Side-chain swaps in a nanobody against a nucleotidyltransferase domain protein

The target was a nucleotidyltransferase domain-containing protein from Burkholderiales.

Target sequence: MGRSDLDVTLILTREPTLQDNQAIESVRLSLESRHPEVTKVDFDVGYLADVHAPENLCKWGFWLKHHCRCVYGNDLSNQFALFKPSRLIARAVNGDFPDVLAAYAQSIEAEKNDILTERLKRGASRKLIRATNVLRLVDALSWPESLEEHVDHFLVIYPEMQPQIAFFLCQQQVSDSDQGDFVEWLRFFSAWMQRQI

Starting nanobody, numbered sequentially along the chain: QVQLQESGGGLVQAGGSLRLSCAVSGITVSSAYMYWYRQAPGKQRELVAIITKKGKTIYADSAKGRFTISRDNTKNTVYLQMDNLKPEDTAVYYCNALYRPEAYWGQGTQVTVSS

Here is the predicted structure of the unmutated complex.
């Protein structure tokens, strides 16, 4: 029924223990059960030392400055200057796409439940489309905000890939249980993207 | 070898209808994801409609309620029925097949909607 996810960023004062992670998951599940108006609750968990690490500037600094609104605690985004879109940021955010998409492909191949398979296909498709941003032009001035904007930016550079990326964009609306085609094309598109880098 | 040939384009007055056909050879239409795209002068090519291997249909917002994609497996042909046409529908319309892992395109057919 609901079409909205709730994404919450949690920055702990210390590195989470196993018990902390179990408690966080228990809270996430409780919130999902109490709030049917959202499709799901997702937590992005970090901790202060990790957020402040210089190597995480393009990941945590970018995320906190540009994609979050502080609703509790100290507003950590005040520690960061505004970020300009760049390939460095795109690779920090989505450079893991080969491993992530491979894991999706394996999960889809193994899944026997049609509803879960369709959820996995939608997730894989969203990741793939957002990951095309790693192929952005060096002097691009904007950051895509929607899947459609990601596709538009990608097609300026790679118009020949229009049918392939459209296939993935349409997975958001179409329930199609042909897992073999999806996995084969996911792997091909991921490999193709890797060759463009 | 896979070939696609569009037909049925032409000049029509606003509010009118046209039916585009895409004759396919080299594959069966039910073995591919079949698309209609269009490209107006000076604009990027845009998706209009999809029919999946299993026959499910998806439409761009600009086409919903006015256009219908269908196929006839015995004629190996995909159709785009376009009703209530508007001047902004003026474009070259392309048929496309996405079939393992290749995309195949037709040559396009011109649709012109006069006001």
């Amino acid at each position: 029924m609901g079409r909205s996810d709730l994404d919450v960023t949690l920055i702990l004062t210390r590195e989470p223990t196993l018990q902390d992670n179990q408690a966080i998951e228990s809270v996430r599940l409780s919130l999902e059960s109490r709030h049917p108006e959202v499709t799901k609750v997702d937590f992005d968990v970090g901790y202060l030392a990790d957020v402040h690490a210089p190597e995480n500037l393009c990941k945590w600094g970018f995320w906190l400055k540009h994609h979050c609104r502080c609703v509790y605690g100290n507003d950590l985004s005040n520690q960061f200057a505004l970020f300009k879109p760049s390939r460095l940021i795109a690779r920090a955010v989505n450079g893991d796409f080969p491993d992530v998409l491979a894991a999706y492909a394996q999960s889809i191949e193994a899944e026997k439940n049609d509803i879960l398979t369709e959820r996995l296909k939608r997730g894989a498709s969203r990741k793939l489309i957002r990951a095309t941003n790693v192929l952005r032009l060096v002097d691009a001035l904007s950051w895509p905000e929607s899947l459609e904007e990601h596709v538009d930016h990608f097609l300026v550079i790679y118009p020949e890939m229009q049918p392939q990326i459209a296939f993935f964009l349409c997975q958001q609306q179409v329930s199609d249980s042909d897992q073999g085609d999806f996995v084969e094309w996911l792997r091909f598109f991921s490999a193709w993207m890797q060759r463009q880098i | 070898q896979v070939q696609l040939q569009e037909s049925g384009g032409g000049l029509v007055q606003a509010g009118g209808s046209l039916r585009l056909s895409c004759a396919v050879s080299g594959i069966t239409v039910s073995s591919a994801y079949m698309y209609w795209y269009r490209q107006a002068p000076g604009k990027q090519r845009e998706l209009v409609a999809i029919i999946t291997k299993k026959g499910k249909t998806i439409y761009a917002d600009s086409a919903k309620g006015r256009f219908t994609i269908s196929r006839d497996n015995t004629k190996n042909t995909v159709y785009l029925q376009m009703d209530n046409l508007k001047p902004e529908d003026t474009a070259v319309y392309y048929c496309n097949a996405l079939y393992r892992p290749e995309a195949y395109w037709g040559q396009g057919t011109q649709v012109t909607v006069s006001s």

All structures and binding outcomes here were predicted from models of the complex, and none was measured.

With Y33→H in the binder's CDR1, predicted affinity was lower than for the starting design, the initial template. The tyrosine had rested against target F167 and W185 and hydrogen-bonded to D176. The smaller, more polar histidine may have covered that aromatic surface less well, although the mutant could not be placed reliably.

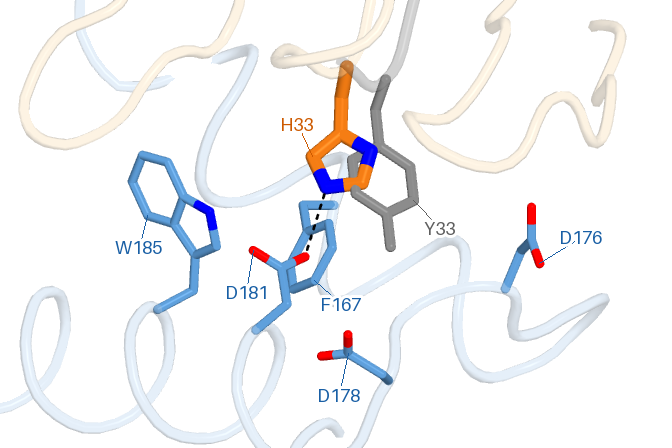
Binder Y33→H near target F167, D176 and W185, with the old side chain gray, the new one orange and target residues blue. Each close-up shows one of several predicted models, with close polar atoms joined by dashes; the text follows the consensus of the predictions, so the two can differ.

The mutant Y33→N/A103→I was predicted to bind much worse. Asparagine removed the ring facing target F167 and W185, while isoleucine added bulk in CDR3, where alanine had met target P163. The pose was uncertain, and either swap could have been responsible.

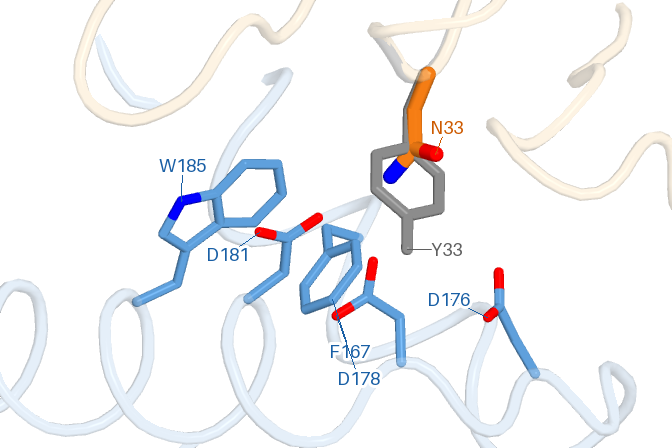
Binder Y33→N, laid onto the template's pose, near target F167, D176 and W185.

R100→S/A103→G, both in CDR3, left predicted affinity about the same. The arginine's salt bridge to target E184 disappeared, and serine and glycine only grazed W185 and Q164, respectively. New contacts may have compensated: binder Y33 hydrogen-bonded to the backbone of target D178, while binder E102 touched target F188 and bonded to Q164 through its own backbone. The template was kept.

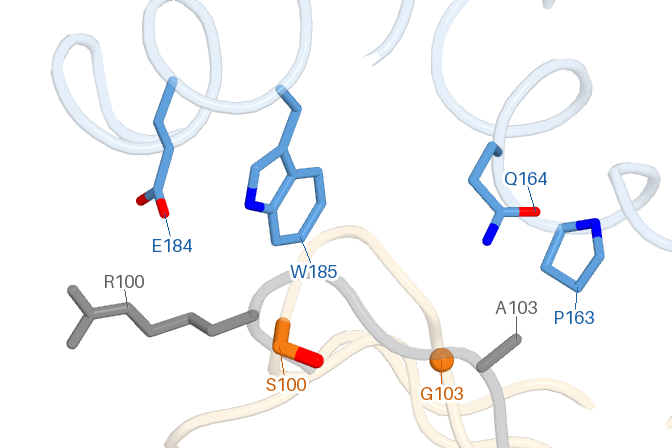
Binder R100→S/A103→G with target P163, Q164, E184 and W185.

Predicted affinity was far lower for Y35→L/A103→T. Binder Y35, in CDR1, had made only light contact with target P163, A166 and F167. Losing its ring or putting a branched threonine beside P163 may have spoiled the fit, but no dependable pose emerged.

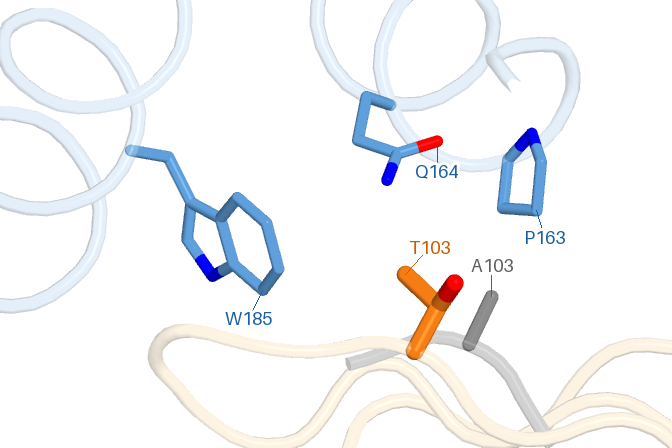
Binder A103→T near target P163, Q164 and W185.

I58→N/A103→Y was also predicted to bind much worse, and its placement was unreliable. In CDR2, a polar amide replaced the isoleucine lying against target C170 and V174. In CDR3, a large ring replaced the methyl group beside target P163, where space was plausibly limited.

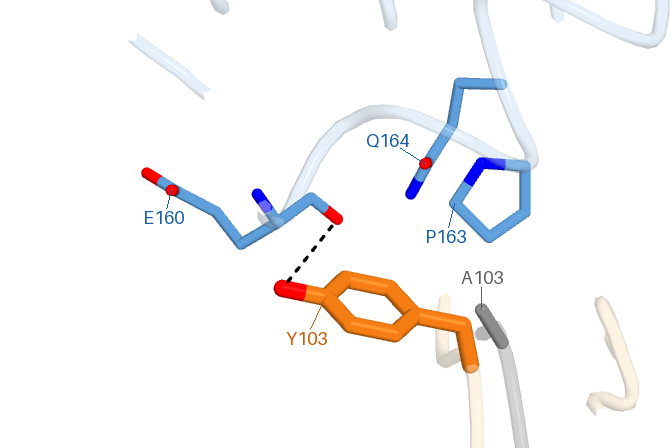
Binder A103→Y near target E160, P163 and Q164.

For Y33→I/A103→V, predicted affinity was lower. Isoleucine was hydrophobic but had neither a flat face for target F167 and W185 nor a hydroxyl for D176, and valine enlarged the side chain next to target P163. With the pose unresolved, both explanations remained tentative.

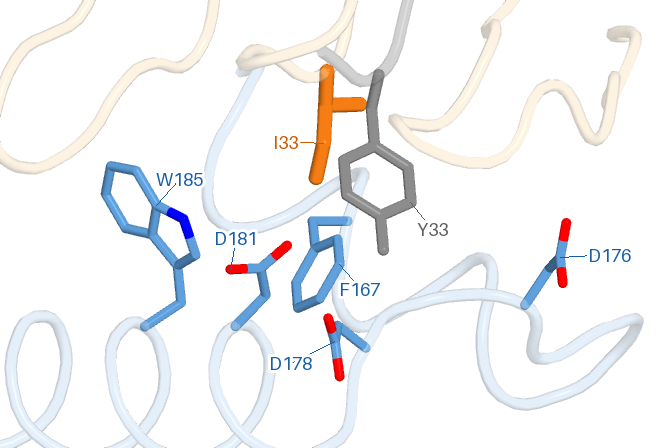
Binder Y33→I near target F167, D176 and W185.

The pair Y35→L/I58→Y was predicted to bind far worse and gave no trustworthy pose. Tyrosine may have been too bulky for the site on target C170 and V174. However, both mutants carrying L35 had fared badly, so the loss of binder Y35 was equally suspect.

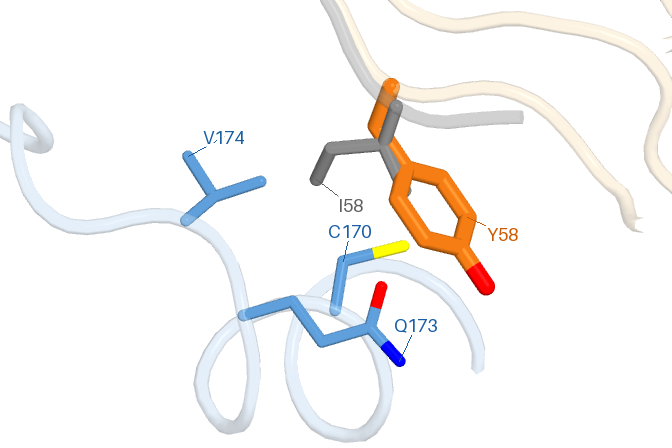
Binder I58→Y near target C170, Q173 and V174.

A single CDR2 swap, T52→R, made predicted affinity much lower. Threonine had only brushed target V174 and D176. An arginine near an aspartate might have formed a salt bridge, but the complex could not be modelled with confidence, suggesting that the long side chain lacked room.

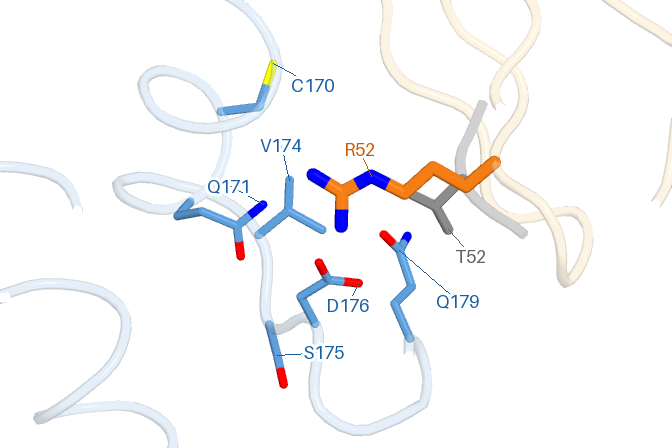
Binder T52→R near target V174, S175 and D176.

I50→M/R100→K was predicted to bind better and became the template. In CDR2, methionine lay against target C170, as isoleucine had. Lysine gave up the salt bridge to target E184 and only skimmed W185. The flexible methionine may have fitted more easily, but the contacts did not explain the gain or assign it to either swap.

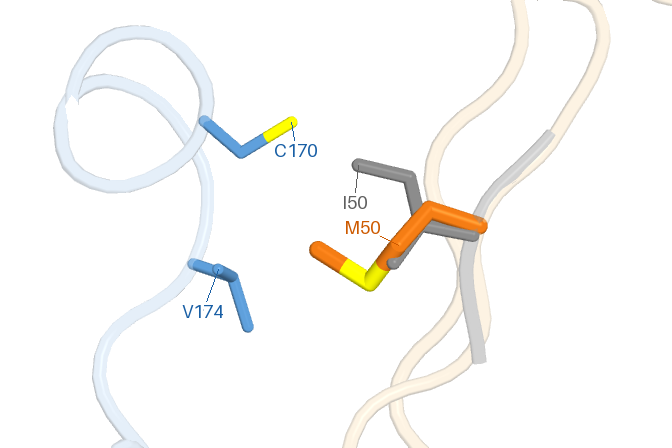
Binder I50→M with target C170 and V174.

With K54→R/L98→T, predicted affinity was far lower and the pose was uncertain. K54, in CDR2, had touched target D176, and arginine preserved its charge. L98, in CDR3, had nestled among target P163, Q164, F167 and W185. A short, polar threonine probably filled that site poorly, although its effect was not isolated.

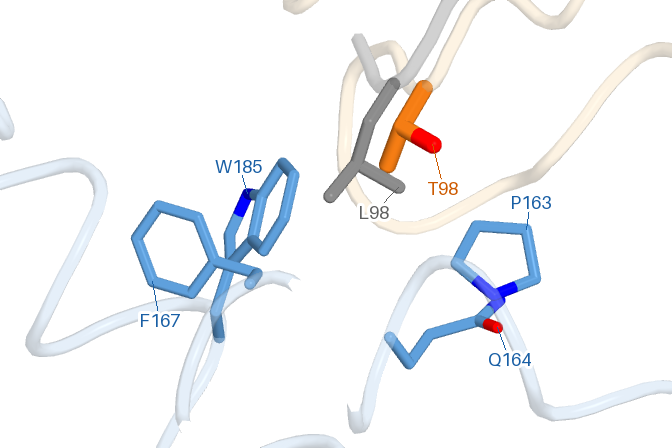
Binder L98→T among target P163, Q164, F167 and W185.

M50→V was predicted to bind about as well as the template. The shorter valine hardly reached target C170, and binder I58 lost its contact with target Q173. Position 50 therefore seemed tolerant of different hydrophobic side chains. Methionine stayed.

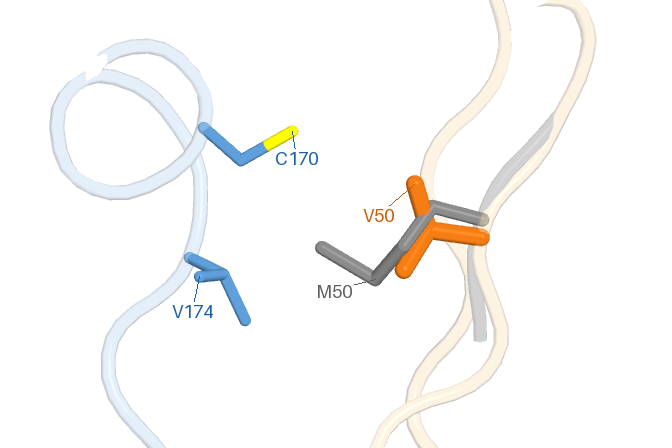
Binder M50→V with target C170 and V174.

Predicted affinity was essentially unchanged by K100→S/A103→G, and neither swap was kept. Serine, like lysine, only grazed target W185, suggesting that a positive charge mattered little there. Glycine traded the alanine's contact with target P163 for a faint one with Q164.

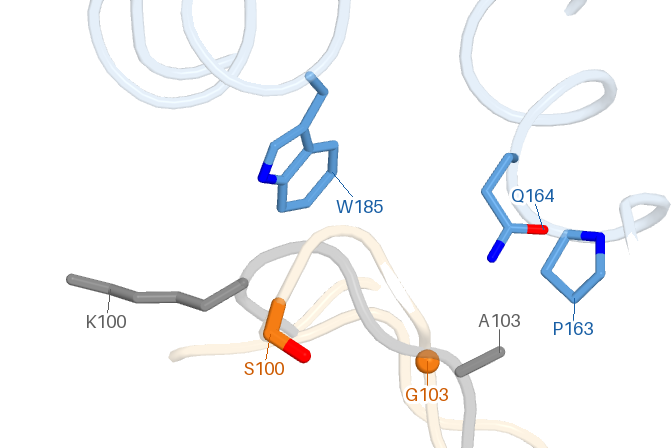
Binder K100→S/A103→G with target P163, Q164 and W185.

The mutant K53→D/P101→Y was predicted to bind much worse. K53, in CDR2, had formed salt bridges with target D178 and D181, which would be expected to repel an aspartate. P101 had sat against target W185 and F188 and may also have held CDR3 in shape. Either loss could have accounted for the unreliable pose.

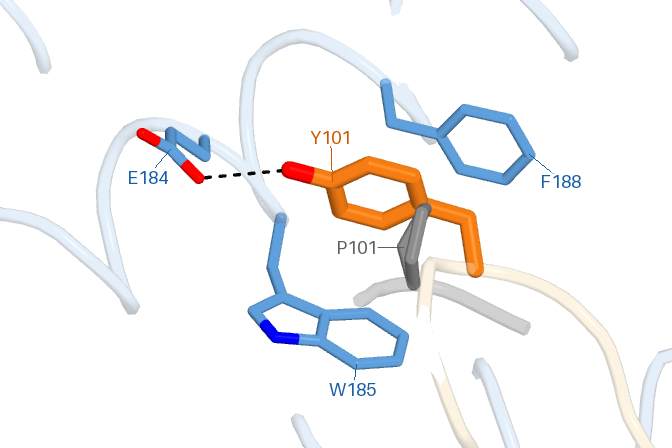
Binder P101→Y near target E184, W185 and F188.

L98→K/A103→P gave far lower predicted affinity and no convincing placement. Lysine brought a charge to the largely nonpolar site around target P163, F167 and W185, where shedding water would be costly. Proline, at the position beside target P163, may also have strained the CDR3 backbone.

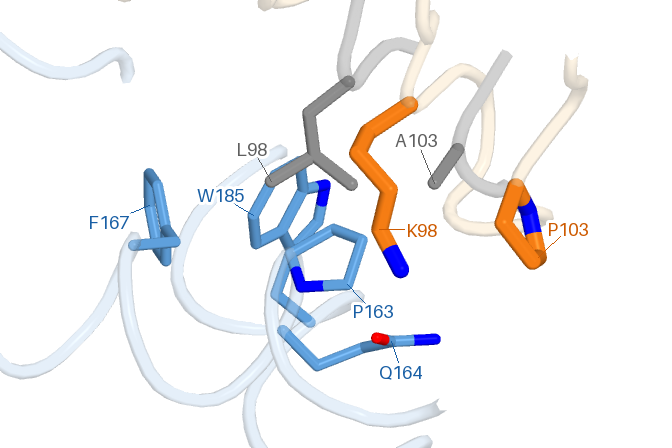
Binder L98→K/A103→P near target P163, Q164, F167 and W185.

For I58→T/Y99→W, predicted affinity was higher, and both swaps entered the template. Threonine kept the contact with target C170 but lost those with Q173 and V174. Neither tyrosine nor tryptophan at CDR3 position 99 touched the target consistently. The contacts thus left the improvement unexplained, though an indirect effect on loop shape was possible.

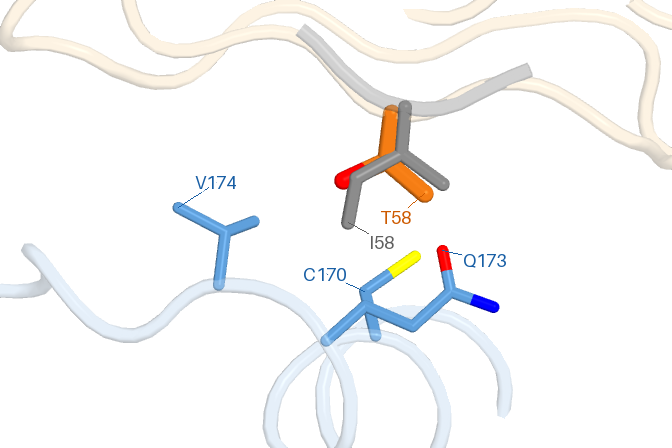
Binder I58→T with target C170, Q173 and V174.

T58→I/A103→G made little difference to predicted affinity, so the template stood. Isoleucine regained target Q173 and V174 alongside C170, while glycine only lightly touched P163 and Q164. The extra contacts brought no net benefit, but opposing effects of the swaps could have cancelled.

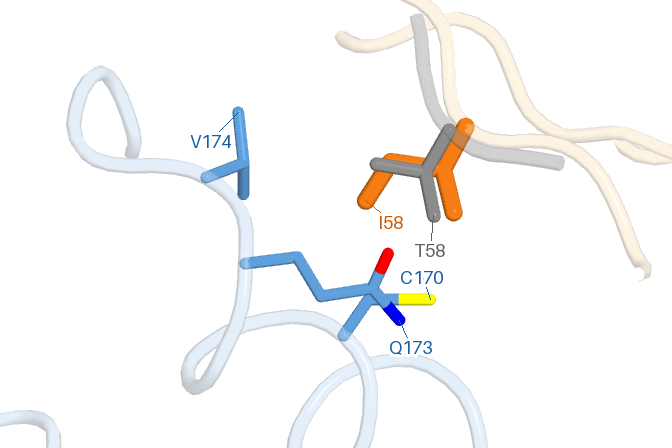
Binder T58→I with target C170, Q173 and V174.

Y33→F/T52→A was predicted to bind far worse. Phenylalanine still lay against target F167 and W185 but lost the contact that tyrosine made with S177 in this template. Alanine still touched target D176 but could not make the threonine's hydrogen bond to it. Each swap removed a hydroxyl, suggesting that at least one of these groups mattered beside this polar target loop.

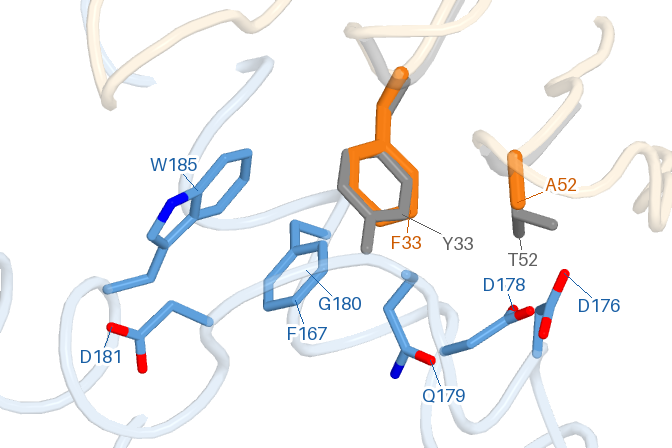
Binder Y33→F/T52→A with target F167, D176, D181 and W185.

On its own, A103→G was predicted to bind better, and it was kept. Alanine had pressed against target P163, whereas glycine only brushed P163 and Q164. Removing the methyl group may have eased crowding or let CDR3 settle, consistent with the poor showing of every mutant with a larger residue there. Since glycine had brought no gain when paired with T58→I, threonine also appeared preferable at 58 in this setting.

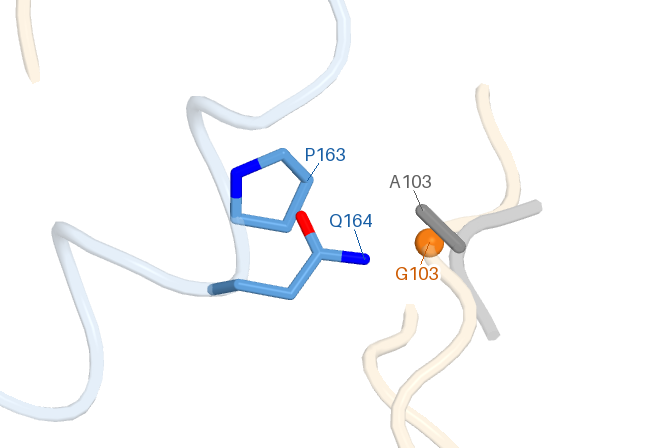
Binder A103→G with target P163 and Q164.

The best design overall carried I50→M/I58→T/Y99→W/R100→K/A103→G. Its predicted affinity was much higher than that of the starting design, and its interface was modelled with moderate confidence.

Final sequence: QVQLQESGGGLVQAGGSLRLSCAVSGITVSSAYMYWYRQAPGKQRELVAMITKKGKTTYADSAKGRFTISRDNTKNTVYLQMDNLKPEDTAVYYCNALWKPEGYWGQGTQVTVSS

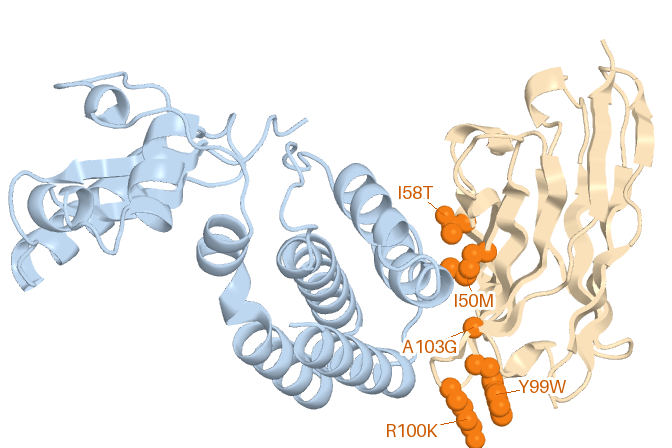
The whole final complex, with the target pale blue, the binder pale orange and side chains that differ from the start as orange spheres.

The predictions favored a binder that covered the target's helical surface at P163, F167, W185 and F188 with hydrophobic and aromatic side chains, supplied by Y33, L98 and P101. Binder Y35 added a hydrogen bond to the backbone of target F167. Binder N96 and W105 against target P163, and framework Y37 and R45 against target Q162, also contributed contacts but were never varied.

Around the target's acidic loop, the predictions favored hydroxyls and positive charge. In the final model, binder T52 hydrogen-bonded to target D176, binder Y33 hydrogen-bonded to target D181, and binder K53 paired with target D178 and D181. Beside target C170, they favored a hydrophobic residue at binder position 50 and a threonine at 58, which finally also bonded to target Q173. Glycine suited position 103, while the salt bridge from position 100 appeared dispensable.

The changes to avoid in the binder were histidine at 33 and arginine at 52, each predicted to bind worse on its own. Less certainly, because they came only in paired swaps, the predictions also disfavored other replacements of Y33, leucine at 35, alanine at 52, an acid at 53, asparagine or tyrosine at 58, polar or charged residues at 98, tyrosine at 101 and anything larger than alanine at 103.